# Mutating an antibody Fv against F1RD40

The target is the protein with UniProt accession F1RD40, possibly a single domain of it: FNISVQSGYEAISQELCVVTCLKDLTSVVDIKTSSRPAMIGSLTDGSTETFWESGDEDKNKTKSITISCVKGINASYVSVHVDNSRDIGNKVTSMIFLCGKAVEDLCRIKQIDLDSRHMGWVTSELPGGDHHVIKIELKGPENTLRVRQVKVLGWKEGESIKIAGQISASVAQQKNCEA

The starting Fv, with each chain numbered sequentially: VH: QVQLVQSGAEVKKPGASVKVSCKASGYTFTDYDINWVRQATGQGLEWMGWMNPYSGDTYYAQKFQGRVTMTRNTSISTAYMELSSLRSEDTAVYYCAREGWDYSYFDYWGQGTTVTVSS VL: QSVLTQPPSVSAAPGQKVTISCSGSSSNIGYNYVSWYQQLPGTAPKLLIYDNNKRPSGIPDRFSGSKSGTSATLGITGLQTGDEADYYCGTWDSSLSAGYVFGGGTKLTVL

Here is the predicted structure of the unmutated complex.
């Protein structure tokens, strides 16, 4: 059970924003869900009391959240909040993170497995380089699942980072997603 | 170019069955669901169901449950819809349509197959 | 009766603007993506709008889509005689008899 790891990710993410001048870019990226688009606002409203729940429009297809960045937006981390302790019939037990230049050219970054009582943020560092699409594939034991928040951390090209100028250079050294 | 080419017009008597084919080209056939939609003369569009060409899984609109069968032959990239126990109200143009990659919208359609049910 | 309600017909002169409405419920338009299809006389339907408001390649920007609550709207500006067609909204319906549903269709006449 990874409560300490989950807490570490959340604390590191907030601390990383302060030290490295990474910004919350969630409001400037395009977020698309595999089903129930009317509930997307629950992913970005800053509340873990609201949720997106997958719908039967997904059929037998993989349930997912897709994030698209326009040029000049550089995502460094993506974080997903789930609460399997409340969402008993809608648990998320696996997340697969993918990135690439387009939805048809995604490569897998990592898989994170969650126990049936997980509550909190799940964070993936994104490889550096020229990726425009991030996809999170979601799996669970039930036909539907719930996600309560998504955050994207990164930086915009052309923004000045006076205090953290050298830090900007080190963030740009993140590993590229390979095909 | 994505293309869906359907079999030719059919004339059937009540109580018979009809099987319409839909040959796909220009894309990987097993990657996209095929939906079937019909349209009676002067009427609107009526969704009949979907079929996943990879798995063979199907889902039928309740109205057609028990009378429709949707199948495929992946080696020739062809989908099929069979409608049994035909009635005069089944007279319509039958379309196959390719579903988009992530949810239900139909980005490419076949030319349609006219099925006429008359005694 | 269609699950999704459209006006049976609309008309306007060349160069004018029209809107076509599509009314549904929370289980369909409210929760799911809306698409619009154009059917020219004697032809198969053609995808016009997907993802509520996105155009496939080759569809001019004088066609637009929007969605508010349980209603969707197709907008057409700069009307041309070639736009004379039937227009259908469509979406997934997540009710007890789940499945895809179309509106009843709207015949556009360009006068």
């Amino acid at each position: 059970f990874n409560i300490s790891v989950q807490s570490g990710y959340e604390a590191i993410s907030q601390e990383l924003c302060v030290v490295t001048c990474l910004k919350d870019l969630t409001s400037v990226v395009d977020i698309k869900t595999s089903s129930r688009p009317a509930m997307i606002g629950s992913l970005t409203d800053g509340s873990t009391e609201t949720f997106w729940e997958s719908g039967d429009e997904d059929k037998n297809k993989t349930k997912s959240i897709t994030i698209s960045c326009v040029k000049g937006i550089n995502a460094s981390y993506v974080s997903v909040h789930v609460d399997n302790s409340r969402d008993i019939g809608n648990k998320v037990t696996s997340m697969i993170f993918l990135c690439g230049k387009a939805v048809e050219d995604l490569c897998r970054i990592k898989q994170i497995d969650l126990d049936s009582r997980h509550m909190g943020w799940v964070t993936s560092e994104l490889p550096g380089g020229d990726h425009h699409v991030i996809k999170i594939e979601l799996k669970g034991p039930e036909n539907t699942l719930r996600v309560r928040q998504v955050k994207v951390l990164g930086w915009k090209e052309g923004e000045s980072i006076k205090i953290a100028g050298q830090i900007s250079a080190s963030v740009a050294q993140q590993k590229n997603c390979e095909a | 170019q994505v293309q869906l080419v359907q079999s030719g017009a059919e004339v059937k008597k009540p109580g018979a069955s009809v099987k319409v084919s839909c040959k796909a080209s220009g894309y990987t056939f097993t990657d996209y669901d095929i939906n079937w939609v019909r349209q009676a003369t002067g009427q609107g569009l009526e969704w009949m169901g979907w079929m996943n060409p990879y798995s063979g899984d199907t889902y039928y609109a309740q109205k057609f449950q028990g009378r429709v069968t949707m199948t495929r032959n992946t080696s020739i990239s062809t989908a099929y819809m069979e409608l049994s126990s035909l009635r005069s109200e089944d007279t319509a143009v039958y379309y196959c349509a390719r579903e988009g990659w992530d949810y239900s919208y139909f980005d490419y359609w076949g030319q349609g197959t006219t099925v006429t049910v008359s005694s | 009766q269609s699950v999704l309600t459209q006006p049976p017909s609309v008309s306007a002169a060349p160069g004018q603007k029209v809107t076509i409405s599509c009314s549904g419920s929370s289980s369909n338009i409210g929760y799911n993506y809306v698409s619009w299809y154009q059917q020219l006389p004697g032809t198969a339907p053609k995808l016009l709008i997907y993802d509520n408001n996105k155009r496939p390649s080759g569809i001019p920007d004088r066609f637009s889509g929007s969605k508010s609550g349980t209603s969707a709207t197709l907008g057409i500006t700069g009307l041309q005689t070639g736009d004379e067609a039937d227009y259908y909204c469509g979406t997934w319906d997540s009710s007890l008899s789940a499945g895809y549903v179309f509106g009843g269709g709207t015949k556009l006449t360009v006068l």

All structures and binding effects here come from computation, not measurement.

## Step 1: VH D102G, VH S104D and VL Y31D

Problem: VH Asp102 and VH Ser104 lie in CDR-H3, and VL Tyr31 in CDR-L1. The starting Fv has no reliable placement on the target, so their contacts are unknown. If these mutations were made, would predicted binding suffer?

Solution: No, it would stay equally poor. The placement remains uncertain, leaving no contacts to interpret, and the starting design stays the current lead.

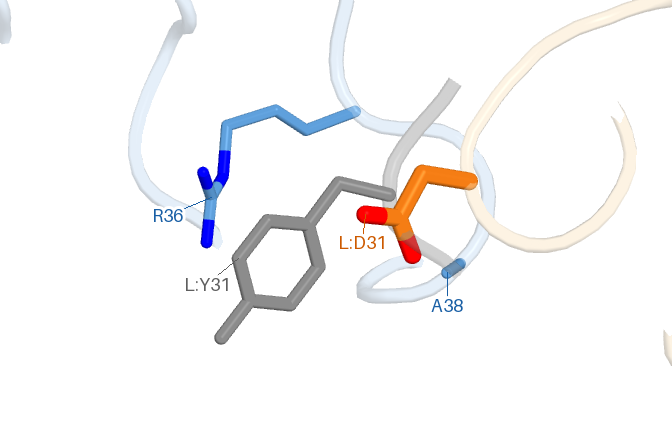
VL Y31D is shown with the old side chain in gray, the new one in orange, and target Arg36 and Ala38 in blue. The close-ups each come from a single predicted structure, whose polar contacts are dashed; only those that persist from model to model count as bonds in the text.

## Step 2: VH S104N, VL Y31D and VL G99H

Problem: Here the CDR-L1 aspartate comes with an amide in CDR-H3 and a histidine in CDR-L3, again replacing residues with no known partners. Is this variant expected to bind less well than the current lead?

Solution: No, comparably poor binding is predicted. No dependable interface emerges, and the variant is set aside.

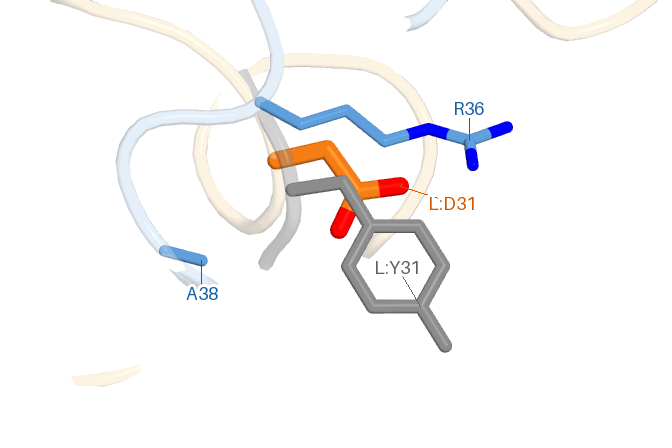
VL Y31D appears beside target Arg36 and Ala38.

## Step 3: VH S104Q and VL Y31D

Problem: VH Ser104 grows into glutamine while VL Tyr31 becomes acidic. Neither has established contacts. Is the pair tolerated without loss of predicted affinity?

Solution: Yes, though the prediction is as poor as before. This variant becomes the current lead, carrying both mutations forward, but its placement is too uncertain to suggest any advantage.

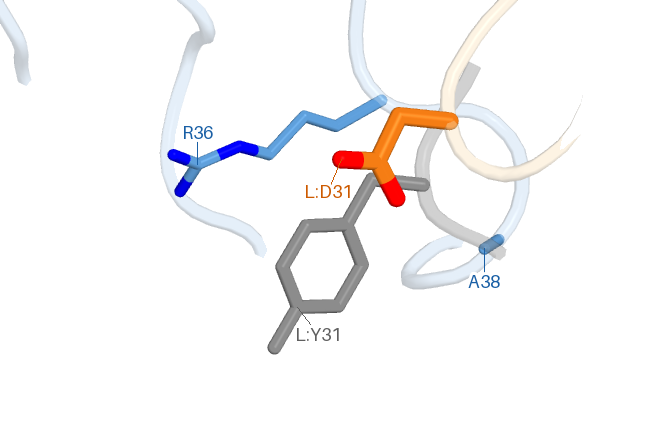
VL Y31D is drawn with target Arg36 and Ala38.

## Step 4: VH Y103W

Problem: VH Tyr103 in CDR-H3, its partners still undefined, becomes a larger aromatic residue. What does this do to modelled binding?

Solution: Nothing notable; it stays poor. The indole brings no trustworthy placement, and tyrosine is kept.

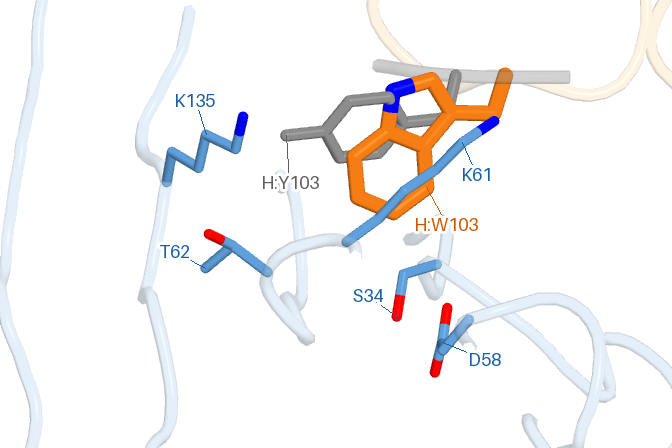
VH Y103W is shown among target Ser34, Asp58, Lys61, Thr62 and Lys135.

## Step 5: VL N32K and VL S35H

Problem: VL Asn32 and VL Ser35 are small polar CDR-L1 residues without assignable contacts. Do lysine and histidine improve predicted binding?

Solution: Yes, predicted binding rises greatly, and both mutations enter the current lead. VL Lys32 forms salt bridges with target Asp56 and Glu57 and rests against the latter, despite a like charge nearby in target Arg36. VL His35 makes no lasting contact. The lysine probably anchors the Fv on this acidic patch, although neither mutation is tested alone.

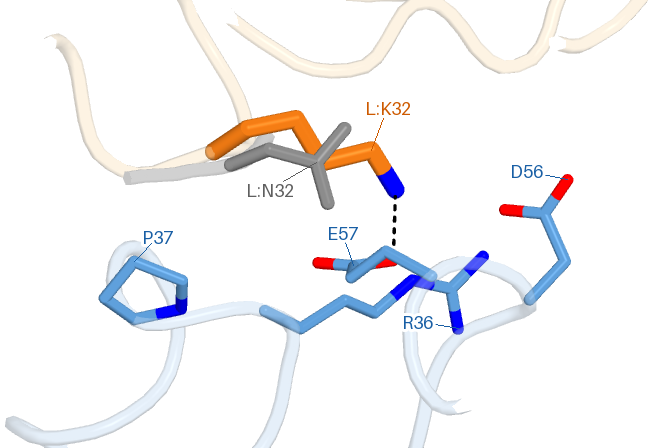
VL N32K is shown with target Arg36, Pro37, Asp56 and Glu57.

## Step 6: VH N35H, VH Q104P and VL Y100V

Problem: VH Gln104 hydrogen-bonds to the backbone of target Ser34 and Glu57 and lies against that glutamate. VH Asn35 (CDR-H1) and VL Tyr100 (CDR-L3) have no consistent contacts. If all three were mutated, would predicted binding suffer?

Solution: No, it would hold steady, and the current lead stays. Of the new residues, only the proline engages the target, against Glu57. Elsewhere, hydrogen bonds to target Val103 and Lys32 disappear, VH Tyr103 trades target Lys61 for Glu57, and VL Trp92 meets target Lys59. Gains and losses may cancel.

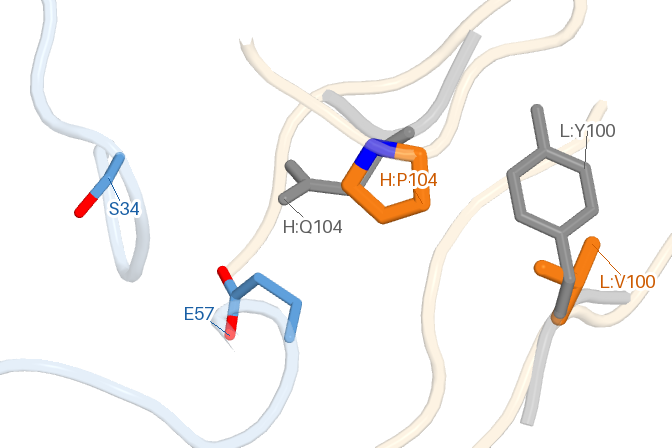
VH Q104P and VL Y100V are drawn with target Ser34 and Glu57.

## Step 7: VH Y32H, VH W101F, VL K54S and VL S94Y

Problem: VH Tyr32 (CDR-H1) grazes target Glu104, while VH Trp101 (CDR-H3) rests on target Val103 and hydrogen-bonds to its backbone. VL Lys54 (CDR-L2) forms a salt bridge with target Asp30, and VL Ser94 (CDR-L3) hydrogen-bonds to target Asp56. With all four replaced, is the Fv expected to bind less well than the current lead?

Solution: Yes, predicted binding is weaker, so none is kept. VH His32 loses contact, VH Phe101 lies against target Glu104, VL Ser54 hydrogen-bonds to target Lys32, and VL Tyr94 only brushes target Asp56. VH Asp102 also switches its salt bridge from target Lys32 to Lys135. Losing the polar links to the target's aspartates plausibly hurts, but no single mutation can be blamed.

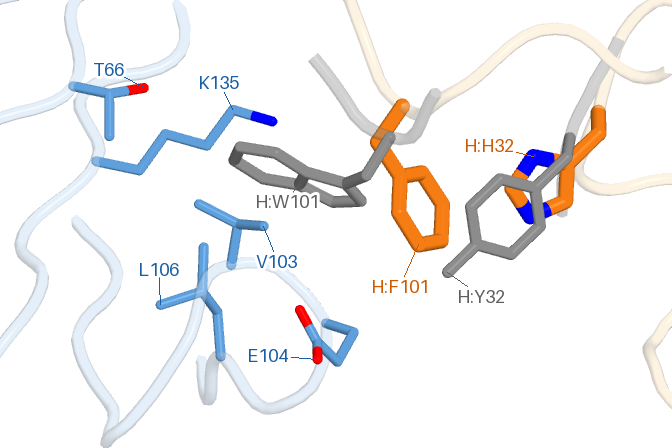
VH W101F and VH Y32H appear with target Thr66, Val103, Glu104, Leu106 and Lys135.

## Step 8: VL H35Y, VL D93H and VL Y100V

Problem: VL His35 in CDR-L1, and VL Asp93 and VL Tyr100 in CDR-L3, make no sustained target contact. Are their replacements tolerated without loss of predicted affinity?

Solution: Yes, computed affinity is about the same, and the current lead stands. The new side chains also stay off the target, which likely explains the tolerance. VL Trp92 gains contact with target Lys59, while hydrogen bonds from VH Asp102 to target Lys32 and from VH Gln104 to target Glu57 lapse.

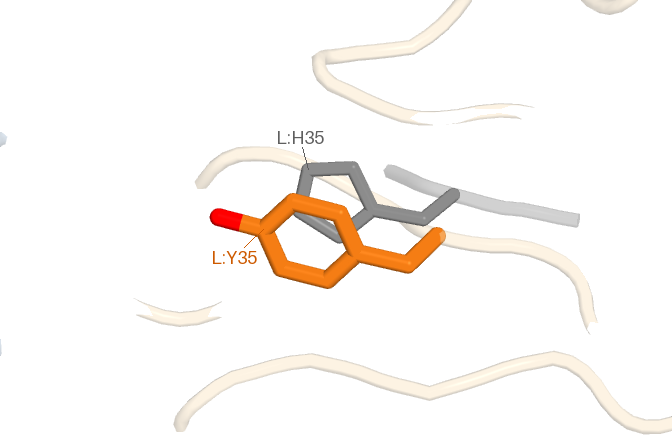
VL H35Y is shown with no target residue close enough to draw.

## Step 9: VH Q104N

Problem: This mutation shortens the side chain that hydrogen-bonds to the backbone of target Ser34 and Glu57. What does it do to predicted binding?

Solution: Nothing notable, and glutamine stays. VH Asn104 merely skims target Ser34, Glu57 and Lys59. Together with step 6, this suggests that the glutamine's hydrogen bonds add little, perhaps because water satisfies those groups about as well.

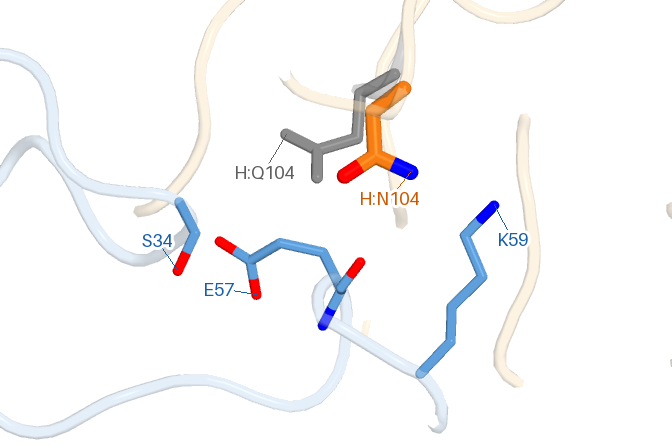
VH Q104N is drawn beside target Ser34, Glu57 and Lys59.

## Step 10: VL H35R and VL Y100V

Problem: Neither VL His35 nor VL Tyr100 consistently meets the target. Do arginine and valine improve modelled binding?

Solution: No, predicted binding stays about level, and neither is adopted. The added charge finds no target partner, and the valine also lacks one. VL Trp92 gains contact with target Lys59 as VH Gln104 loses its hydrogen bond to the target Glu57 backbone, apparently a minor exchange.

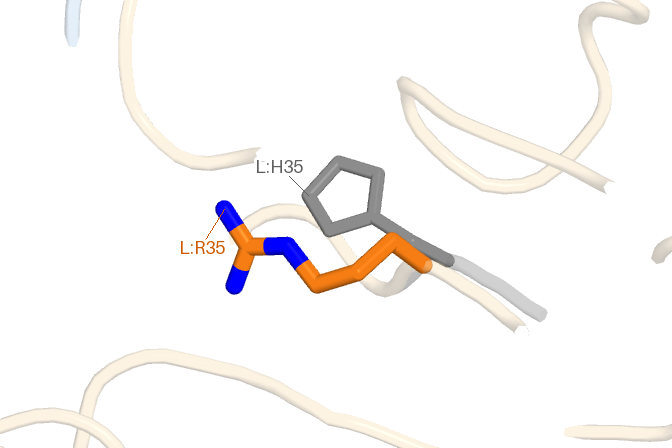
VL H35R appears with no target residue within drawing range.

## Step 11: VH D31R, VH N35H, VH W101Y, VH Q104P and VL Y100V

Problem: VH Trp101 engages target Val103, and VH Gln104 engages target Ser34 and Glu57. VH Asp31 (CDR-H1), VH Asn35 and VL Tyr100 lack stable contacts. If these mutations were made, would computed binding suffer?

Solution: No, binding is predicted to improve, and all five join the current lead. VH Tyr101 nestles against target Thr66, Val103 and Lys135, hydrogen-bonding to that threonine and lysine and, through its backbone, to target Lys32. VH Pro104 rests on target Glu57, VH Arg31 grazes target Glu104, and VH His35 and VL Val100 remain unengaged.

VH Asp102 leaves target Lys32 for a salt bridge with target Lys135 and a hydrogen bond to target Ser64, while VH Asn52 gains a hydrogen bond to target Asn60. Since three of these mutations are neutral together in step 6 and the arginine hardly reaches the target, the tyrosine's fit is a plausible contributor, though the gain belongs to the combination.

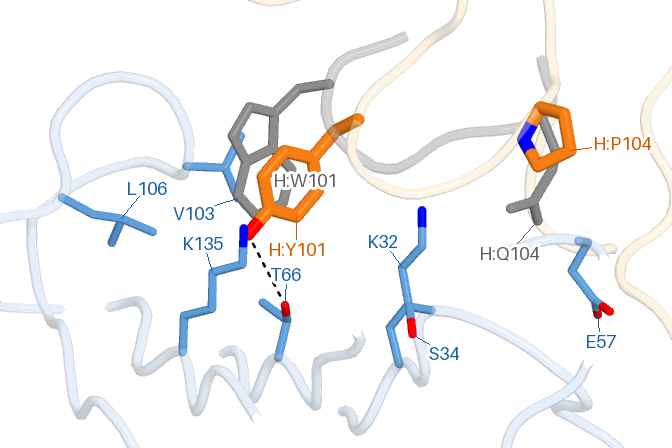
VH W101Y and VH Q104P are shown with target Lys32, Ser34, Glu57, Thr66, Val103, Leu106 and Lys135.

## Step 12: VH R31S and VH Y101F

Problem: VH Arg31 lightly touches target Glu104, and VH Tyr101 adds hydrogen bonds with target Thr66 and Lys135 to its ring packing. Is the Fv expected to bind less well without the charge and the tyrosine hydroxyl?

Solution: No, comparable binding is predicted, and the current lead is retained. VH Ser31 brushes target Lys61. VH Phe101 keeps the backbone hydrogen bond to target Lys32 and fits against target Lys32, Thr66, Val103, Leu106 and Lys135. Ring packing thus seems to matter more than the hydroxyl, and phenylalanine need not be the cause of the loss in step 7.

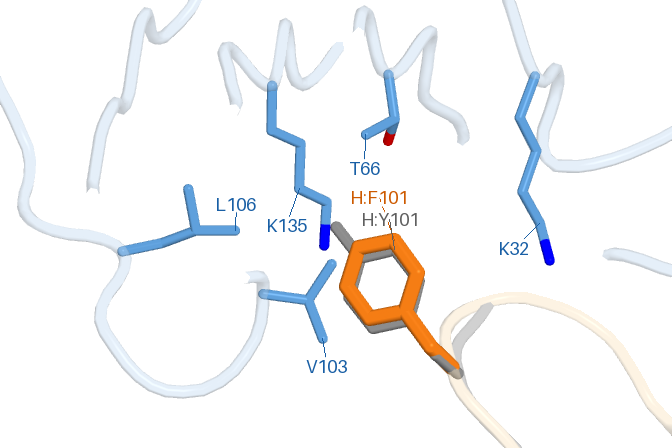
VH Y101F is drawn among target Lys32, Thr66, Val103, Leu106 and Lys135.

## Step 13: VH R31S

Problem: Now only VH Arg31, with its glancing contact to target Glu104, is replaced. Is serine tolerated without loss of computed affinity?

Solution: Yes, predicted affinity is essentially unchanged, and the current lead keeps arginine. VH Ser31 has no regular partner, and the hydrogen bond from VH Asn52 to target Asn60 drops out. Neither that bond nor the arginine appears essential.

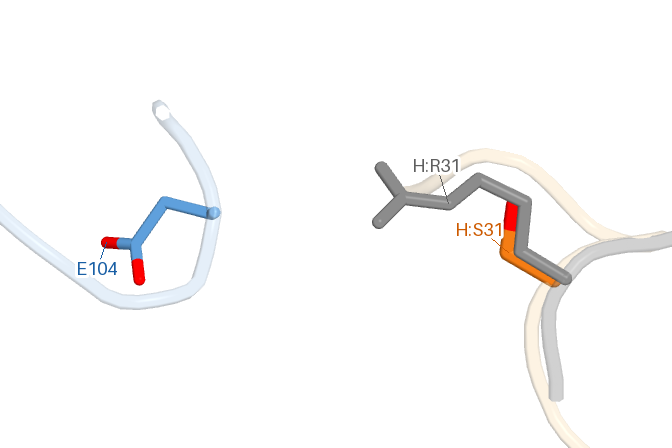
VH R31S is shown near target Glu104.

## Step 14: VL G90A

Problem: VL Gly90 in CDR-L3 has no persistent target contact. What does adding a methyl group do to predicted binding?

Solution: Nothing notable; modelled binding holds steady, and glycine stays. Alanine does not engage the target either, which probably explains the result.

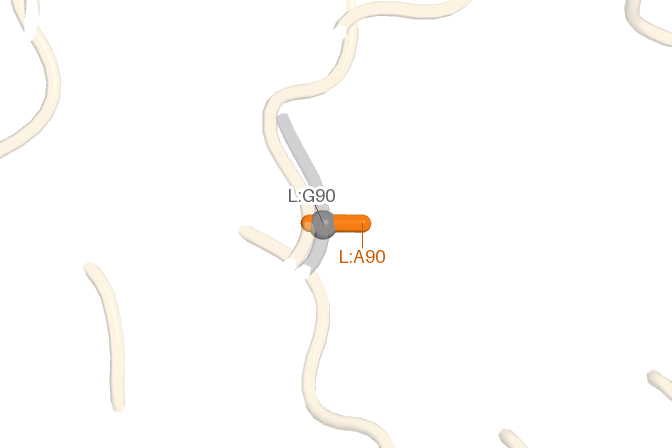
VL G90A is pictured with no target residue near enough to include.

## The final design

The best design overall comes from step 11 and is predicted to bind far better than the start, with a confidently modelled interface: VH: QVQLVQSGAEVKKPGASVKVSCKASGYTFTRYDIHWVRQATGQGLEWMGWMNPYSGDTYYAQKFQGRVTMTRNTSISTAYMELSSLRSEDTAVYYCAREGYDYPYFDYWGQGTTVTVSS VL: QSVLTQPPSVSAAPGQKVTISCSGSSSNIGDKYVHWYQQLPGTAPKLLIYDNNKRPSGIPDRFSGSKSGTSATLGITGLQTGDEADYYCGTWDSSLSAGVVFGGGTKLTVL

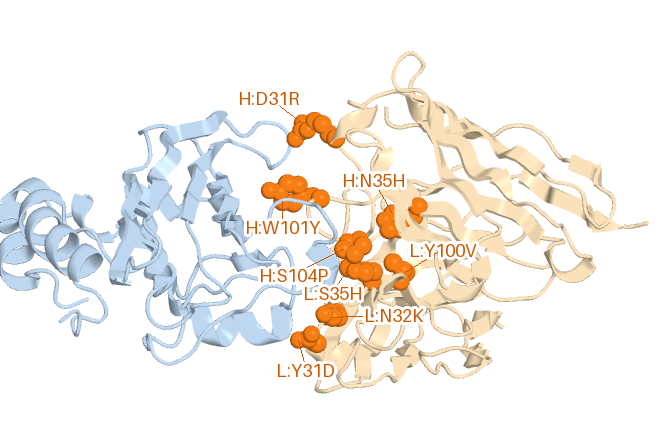
The final complex shows the target in pale blue and the binder in pale orange, with side chains that differ from the start as orange spheres.

## What this target wants from a binder

The predictions favor charges matched patch by patch. Target Asp56 and Glu57 suit a lysine at VL 32, part of the largest gain, supported by VL Trp92, VH Tyr103 and the small hydrogen-bonding VL Ser94. Target Asp30 likewise pairs with VL Lys54. The basic residues take carboxylates: VL Asp31 for target Arg36, VL Asp51 for target Lys32, VH Asp33 for target Lys59, VH Glu99 for target Lys59 and Lys61, and VH Asp102 for target Lys135.

They also favor an aromatic ring at VH 101 against target Thr66, Val103 and Lys135, with tyrosine and phenylalanine comparable in the final setting. VH 104 accepts glutamine, asparagine or proline, and swaps at peripheral sites such as VL 35 and VL 90 offer little once the interface has formed. Avoid giving up the polar partners of target Asp30 and Asp56 together, since the variant that does so, among other changes, is predicted to bind more weakly.